Fitting a minibinder to the C-terminal domain of a CdiA tRNA nuclease

This site poses a problem of mixed chemistry. Greasy side chains lie among lysines, arginines and glutamates, so a binder must cover the nonpolar patches while giving charged groups a partner or access to water. The target is a tRNA nuclease CdiA C-terminal domain-containing protein from Candidatus Saccharibacteria, and the binder has 93 residues. All structures and binding outcomes here are computed, not measured.

Target: MRHISYKGGMVIIPANTNPWPHEQRVAKILALAGYRVEFIPEANLKTPDIYLNRTMFEIKSPITDNPKKIIRNVKRALEKCQNVIIDSSRVKGLTDESILRTIKSKVKDLPGLKRLILINKRDQIIDITALI

Starting binder: GIKEEEAMPLAEASSIIEELHEEFEKKPDPKTKEKFLKLIELLAKLAENERFKKKYERYIESVKEVNNPEELKFLMEDFLDFLEDIIYFLLNQ

In silico complex, binder last:
Amino acid sequence: MRHISYKGGMVIIPANTNPWPHEQRVAKILALAGYRVEFIPEANLKTPDIYLNRTMFEIKSPITDNPKKIIRNVKRALEKCQNVIIDSSRVKGLTDESILRTIKSKVKDLPGLKRLILINKRDQIIDITALI
Amino acid sequence: GIKEEEAMPLAEASSIIEELHEEFEKKPDPKTKEKFLKLIELLAKLAENERFKKKYERYIESVKEVNNPEELKFLMEDFLDFLEDIIYFLLNQ
Repeated sequence: MRHISYKGGMVIIPANTNPWPHEQRVAKILALAGYRVEFIPEANLKTPDIYLNRTMFEIKSPITDNPKKIIRNVKRALEKCQNVIIDSSRVKGLTDESILRTIKSKVKDLPGLKRLILINKRDQIIDITALI
Repeated sequence: GIKEEEAMPLAEASSIIEELHEEFEKKPDPKTKEKFLKLIELLAKLAENERFKKKYERYIESVKEVNNPEELKFLMEDFLDFLEDIIYFLLNQ
């Protein structure tokens, strides 16, 4: 089990987890902002990725230039968890503003969604559902 | 290099599954499940990384039990995401 302390927060990586480098980057960004991030050992294909301060979240980091695929990723995450993090660091050809606008325009059309957090290309944490 | 040799069969599999998914969206075909399952089984046999092999086996179990077209679509999309993450990992380590 690995504990990585950041000022204000931490990342916990249990020995029986193998988070992707892009997921570890997301966890670091959140921990630097004061969150406690703990990766969840996979029990099945629907197991969410992390606990964020004791709340389960699914992380999606789409590799695409198509805004419709970003929304599709949120919908797929909802099959696993009502709390979703979208990491846009691997989205090509779209600006942070365009990505945010696209997600905000569709968020009310996503039944079952409780929390949606966007981590943009500038490593800013935007809680979209808190804004609406 | 060596990372490209590991990633290339996965990229080919990803392309095939993408075509299956697109064809299935236009016209649901029971044979799509069979083709998808056979491909995952091949990838599982060729896998050298035990983490990936276990994940392929979980997909195999789930696909075998699927009878709902919408659930099959979800599994195909989820598997494509998994393959894309593997390919990205292999090419960027």

At the outset, binder helix 3 lies along target Asn18, Trp20, Glu42 and Leu45. Helix 4 brings acids to target Arg76, Lys80 and Arg90, and aromatic rings to target Trp20, Lys46 and Ile63. Every replacement is in the binder, and each mutant is compared with the parent, the best design so far.

Problem. What happens to binding with p.Lys55Phe/p.Arg58Trp/p.Glu77Asp/p.Asp78Ile?

Solution. Predicted binding deteriorates sharply, and the mutant cannot be placed reliably on the target. In the parent, Lys55 and Arg58 form salt bridges with target Glu42, Glu77 with target Arg76, and Asp78 with target Lys80. Swapping charges for nonpolar groups probably costs much of this pairing, though no single replacement can be blamed.

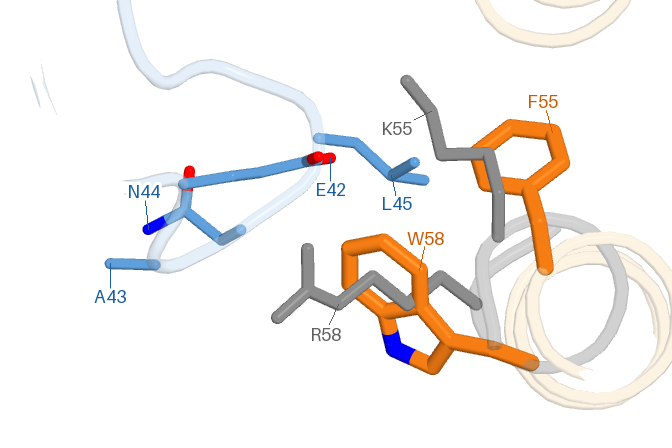
Binder p.Lys55Phe/p.Arg58Trp near target Glu42 and Leu45, with old side chains gray, new ones orange and target residues blue. In every panel, a dashed line is a polar contact in that particular model; the discussion ignores those that don't recur across predictions.

Problem. Does the binder bind better with p.Ser62Asn/p.Glu71Asp?

Solution. No, it is predicted to bind worse. Asn62 rests against target Leu45, which serine only grazed, but the shorter Asp71 loses a faint contact with target Lys46. Binder Arg58 also gives up its hydrogen bond to the backbone of target Glu42. These losses may outweigh the added contact.

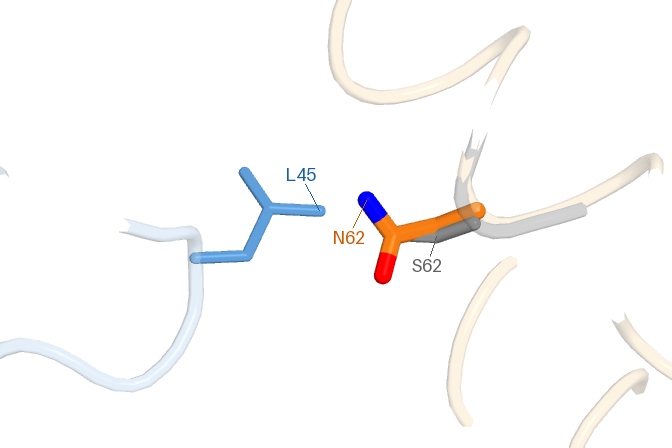
Binder p.Ser62Asn beside target Leu45.

Problem. Is p.Phe52Val/p.Lys55Arg bad news for binding?

Solution. Yes, predicted binding suffers badly, and no dependable complex emerges. The parent's Phe52 lies against target Trp20, while Lys55 touches target Leu45 and pairs with target Glu42. Arginine keeps the charge whereas valine discards the ring, making position 52 the likelier, though unproven, cause.

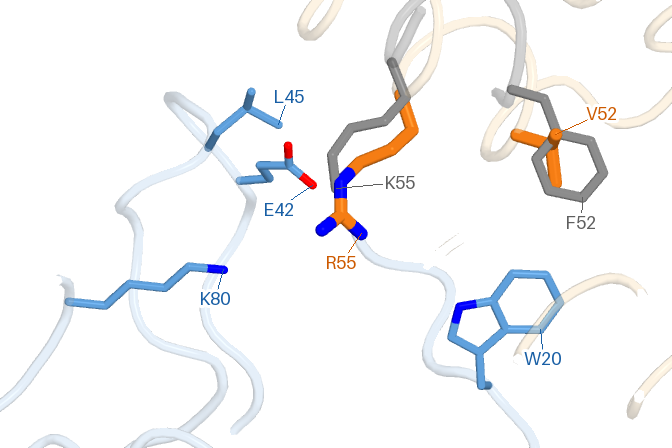
Binder p.Phe52Val/p.Lys55Arg with target Trp20, Glu42 and Leu45.

Problem. How does p.Tyr59Leu stack up against the parent?

Solution. It falls far behind in predicted binding, and its position on the target is uncertain. The parent's Tyr59, in helix 3, covers target Leu45. Leucine is hydrophobic too, so the result suggests that the flat shape or reach of the ring matters.

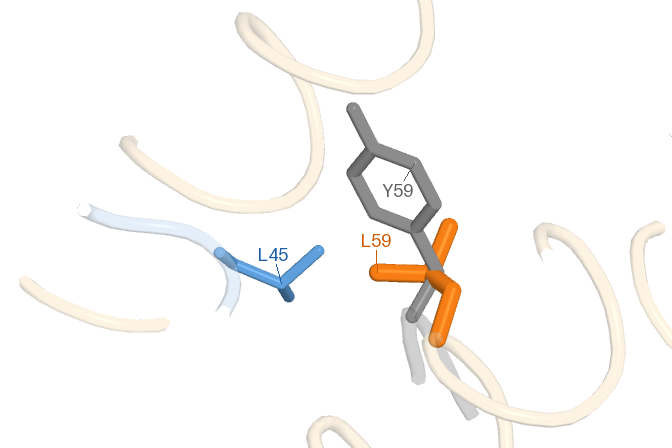
Binder p.Tyr59Leu beside target Leu45.

Problem. Does p.Tyr59His/p.Glu71Gln/p.Leu75Gln/p.Asp85Gln weaken or strengthen the association?

Solution. It weakens the predicted association. His59 still meets target Leu45, but the glutamines at 71 and 75 lose light contacts with target Lys46 and Leu45. Gln85 hydrogen-bonds to target His22 and Arg90, giving up the salt bridge that aspartate made with Arg90. That lost charge is one plausible cause among several.

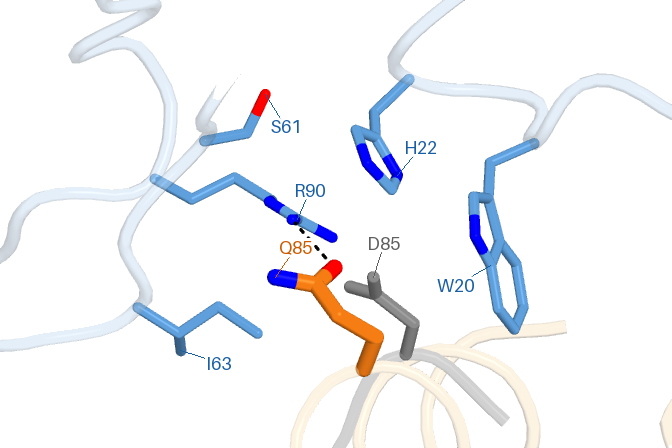
Binder p.Asp85Gln among target Trp20, His22 and Arg90.

Problem. Briefly, what does p.Phe52Leu do to binding?

Solution. It impairs predicted binding and leaves the binding geometry unresolved. This mutant isolates the loss of the ring that meets target Trp20. A branched aliphatic chain appears to be a poor substitute against that broad indole.

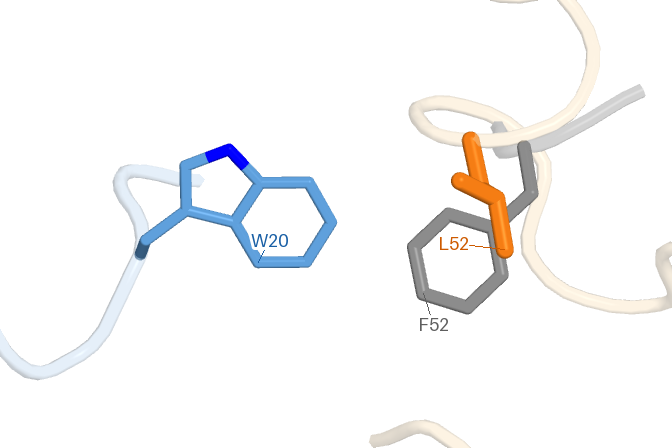
Binder p.Phe52Leu beside target Trp20.

Problem. What happens to binding with p.Tyr59Phe/p.Asp85Glu?

Solution. Binding probably stays level, by the prediction, and the parent stands. Phe59 covers target Leu45 as tyrosine did, suggesting that the hydroxyl is dispensable. Glu85 keeps the salt bridge to target Arg90 and adds a hydrogen bond to target His22. Both replacements conserve the basic chemistry of their positions.

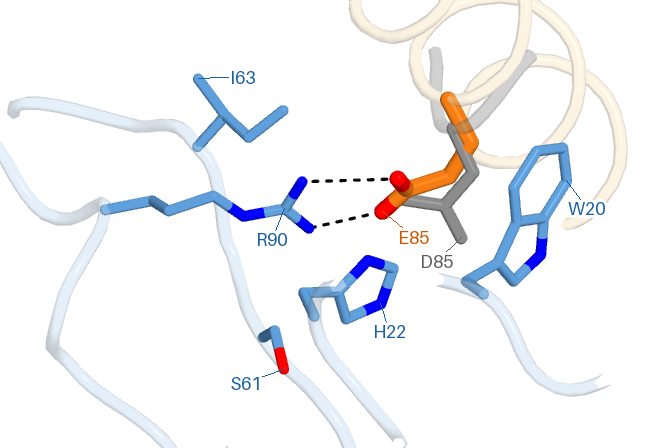
Binder p.Asp85Glu among target Trp20, His22 and Arg90.

Problem. Does the binder bind better with p.Glu84Met?

Solution. No, predicted binding is about the same, so the replacement is not kept. Methionine settles against target Ile63, which the glutamate in helix 4 only brushed. Extra nonpolar contact here seems to buy little.

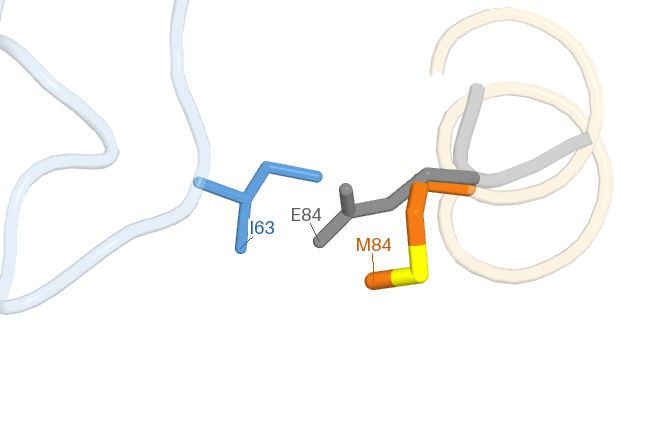
Binder p.Glu84Met beside target Ile63.

Problem. Is p.Arg51Gln bad news for binding?

Solution. No, predicted binding rises, and this mutant becomes the parent. Arg51, in helix 3, hydrogen-bonded to the backbone of target Asn18. Gln51 still touches and hydrogen-bonds to that residue, and binder Arg58 gains contact with target Asn44. A shorter, neutral amide may suit this uncharged partner better.

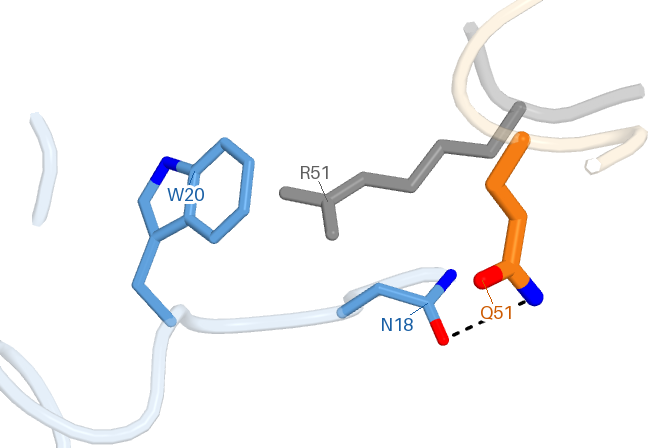
Binder p.Arg51Gln near target Asn18 and Trp20.

Problem. How does p.Glu84Asp stack up against the parent?

Solution. It comes out ahead in predicted binding and is carried forward. In this parent Glu84 lies against target Ile63, whereas aspartate scarcely reaches it. Binder Phe74 and Glu77 gain contacts with target Arg76, while binder Ile86 leaves target Trp20. Helix 4 may settle differently, but the local contact does not explain the gain.

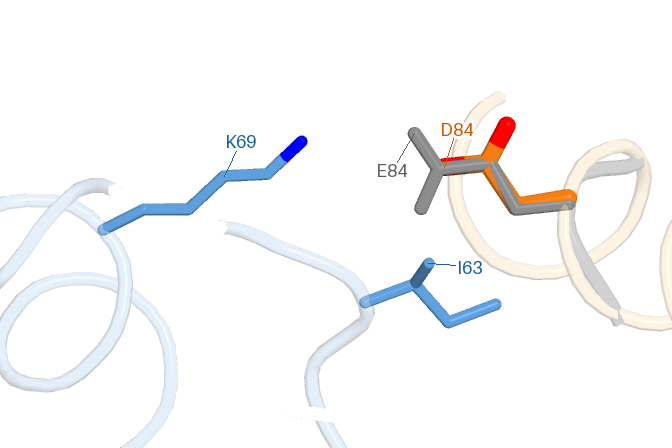
Binder p.Glu84Asp near target Ile63 and Lys69.

Problem. Does p.Phe52Trp/p.Tyr88Trp weaken or strengthen the association?

Solution. It strengthens the predicted association, and both replacements enter the parent. The partners stay the same: target Trp20 for position 52, and target Ile63 and Arg90 for position 88. Binder Ile86 returns to target Trp20, and binder Asp85 gains contact with target His22. Larger rings plausibly cover more surface, but the credit cannot be divided between them.

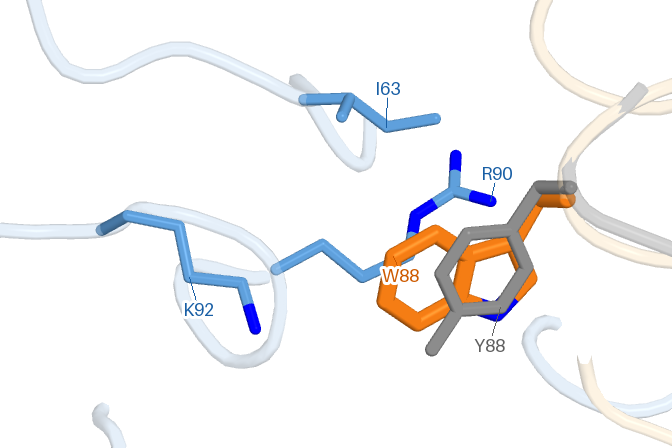
Binder p.Tyr88Trp with target Ile63, Arg90 and Lys92.

Problem. Briefly, what does p.Asp81Ile/p.Ile86Glu do to binding?

Solution. It impairs predicted binding. Asp81 forms salt bridges with target Lys60 and Arg76, whereas isoleucine merely leans on Arg76. Glu86 puts a charge against target Trp20, where a hydrocarbon sat. Either mismatch could be responsible, and a new salt bridge from binder Glu18 to target Lys69 does not compensate.

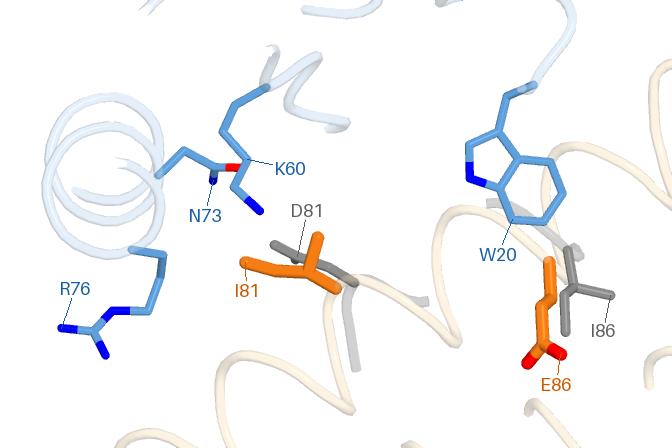
Binder p.Asp81Ile/p.Ile86Glu with target Trp20, Lys60 and Arg76.

Problem. What happens to binding with p.Phe74Gln/p.Trp88Tyr?

Solution. Predicted binding deteriorates. Phe74 spans target Lys46, Arg76 and Glu79, whose long side chains offer nonpolar stems, but glutamine makes only glancing contact. Binder Asp78 trades its bridges with target Lys60 and Lys80 for one with Arg76. Tyr88 still meets target Ile63 and Arg90, though its smaller ring may share the blame.

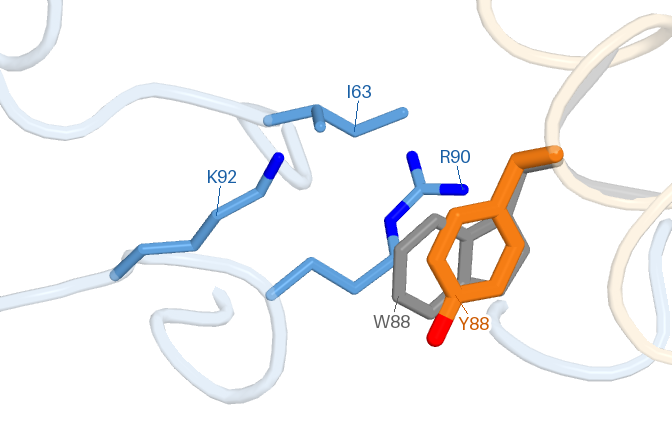
Binder p.Trp88Tyr with target Ile63, Arg90 and Lys92.

Problem. Does the binder bind better with p.Tyr59Trp?

Solution. No, it is predicted to bind far worse. Tryptophan still touches target Leu45, but binder Lys55 no longer nestles against target Glu42 and Leu45, and binder Phe74 leaves target Lys46. The indole seems to crowd its neighbours. Taken with the leucine, histidine and phenylalanine mutants, this points to a space suited to a six-membered ring.

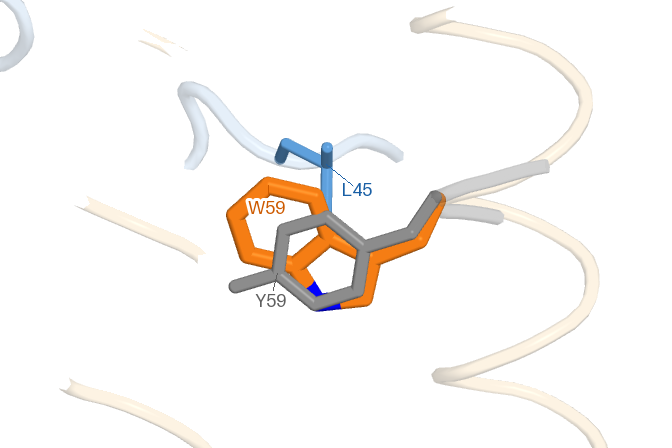
Binder p.Tyr59Trp beside target Leu45.

Problem. Is p.Ser62Val/p.Asp85Leu/p.Trp88Arg/p.Phe89Val bad news for binding?

Solution. Yes, predicted binding suffers severely, with no trustworthy arrangement of the complex. The mutant removes the acid paired with target Arg90, puts a positive charge where Trp88 met that arginine, and takes away the Phe89 ring from target Trp20 and Pro21. Any of these could hurt. The part played by Val62, where serine skimmed target Leu45, is unknown.

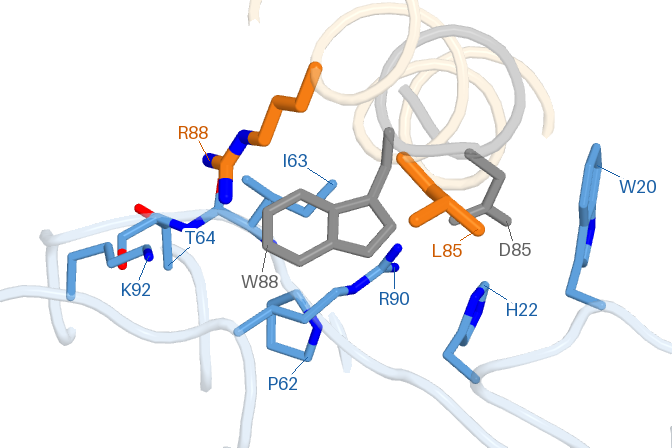
Binder p.Asp85Leu/p.Trp88Arg laid onto the parent's pose, near target Trp20, His22, Ile63 and Arg90.

Problem. How does p.His21Glu/p.Pro69Val/p.Glu77Gly/p.Asp78Glu stack up against the parent?

Solution. It moves ahead in predicted binding and becomes the parent. Glu21, in helix 1, pairs with target Arg72, where histidine had no lasting contact. The longer Glu78 keeps the bridges to target Lys60 and Lys80 and adds Arg76, although it nears target Glu58. Gly77 exchanges side-chain contact with target Arg76 for a backbone hydrogen bond, and position 69 stays off the interface.

Binder Glu18 and Glu71 also pair with target Lys69 and Lys46, respectively, with Glu71 coming close to target Glu79. The wider charge network probably outweighs the like-charge approaches, but no replacement is tested alone.

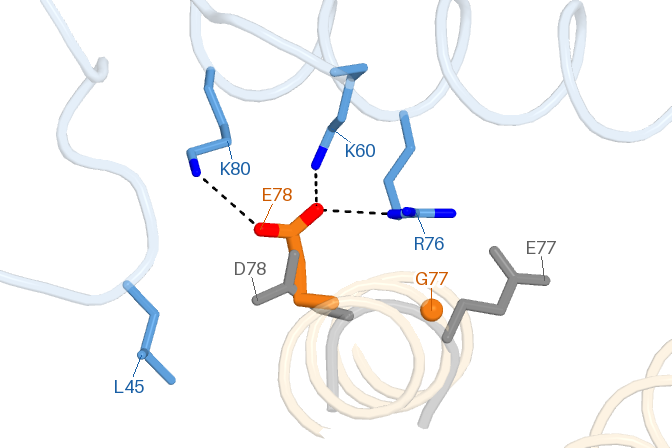
Binder p.Glu77Gly/p.Asp78Glu with target Lys60, Arg76 and Lys80.

Problem. Does p.Trp88Leu weaken or strengthen the association?

Solution. It weakens the predicted association. Leucine retains contact with target Ile63 and Arg90, and binder Asp84 now meets Ile63 too. The same partners need not mean the same fit: an indole offers more area, and an aromatic face that can attract arginine's positive charge.

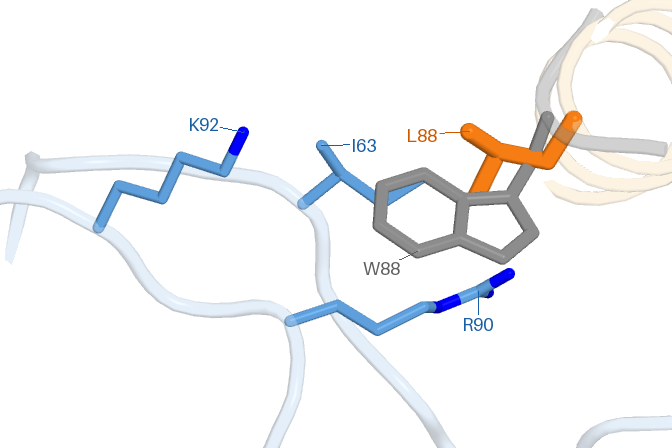
Binder p.Trp88Leu with target Ile63, Arg90 and Lys92.

Problem. Briefly, what does p.Glu71Asp/p.Leu75Gln/p.Asp85Glu/p.Trp88Tyr do to binding?

Solution. It greatly impairs predicted binding. Asp71 loses the bridge to target Lys46 yet stays near the like-charged target Glu79, while position 75 still only skims target Leu45. Glu85 and Tyr88 keep contact with target Arg90, but Glu85 lacks aspartate's hydrogen bond to target Trp20. Binder Trp52 and Phe89 both leave that tryptophan, so several modest changes may together unseat this patch.

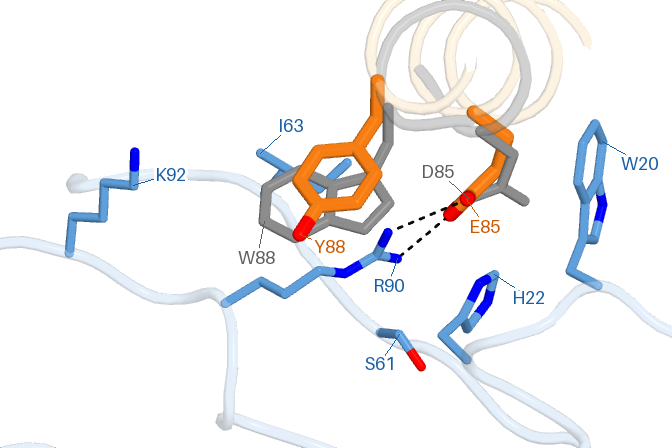
Binder p.Asp85Glu/p.Trp88Tyr with target Trp20, His22, Ile63 and Arg90.

The best design overall carries p.His21Glu/p.Arg51Gln/p.Phe52Trp/p.Pro69Val/p.Glu77Gly/p.Asp78Glu/p.Glu84Asp/p.Tyr88Trp. It is predicted to bind far better than the starting binder, with a confidently modelled interface.

Final binder: GIKEEEAMPLAEASSIIEELEEEFEKKPDPKTKEKFLKLIELLAKLAENEQWKKKYERYIESVKEVNNVEELKFLMGEFLDFLDDIIWFLLNQ

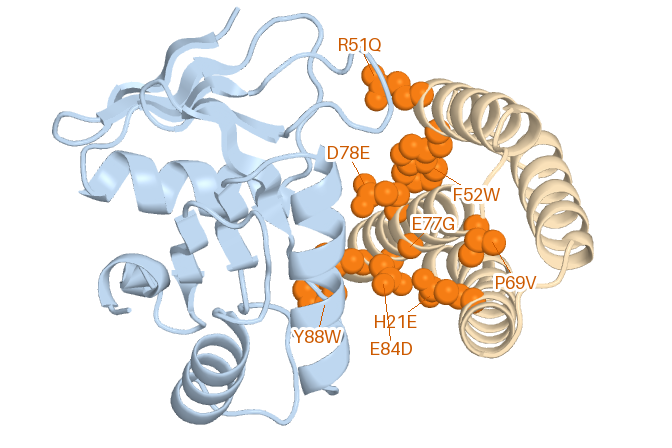
The final complex, with the target pale blue, the binder pale orange and side chains that differ from the start as orange spheres.

The predictions favor a nonpolar cluster around target Trp20, built from an aromatic ring at binder position 52 together with Phe82, Ile86 and Phe89. They favor tryptophan at 88 against target Ile63 and Arg90, and tyrosine, or possibly phenylalanine, at 59 over target Leu45. Neutral Gln51 suits target Asn18, and the short Asp84 is preferred to glutamate.

The favored design also matches the target's charges. Binder Lys55 and Arg58 face target Glu42. Binder Glu78 and Asp81, with Phe74 alongside, serve the basic patch of target Lys60, Arg76 and Lys80, and binder Asp85 pairs with target Arg90. Binder glutamates at 18, 21 and 71 reach target Lys69, Arg72 and Lys46, though much of the evidence on charge comes from combined replacements.

The predictions argue against leucine in place of the rings at 52, 59 or 88, and against tryptophan at 59. More tentatively, they discourage shortening Glu71, putting a charge at 86, or trading paired charges for hydrophobic side chains.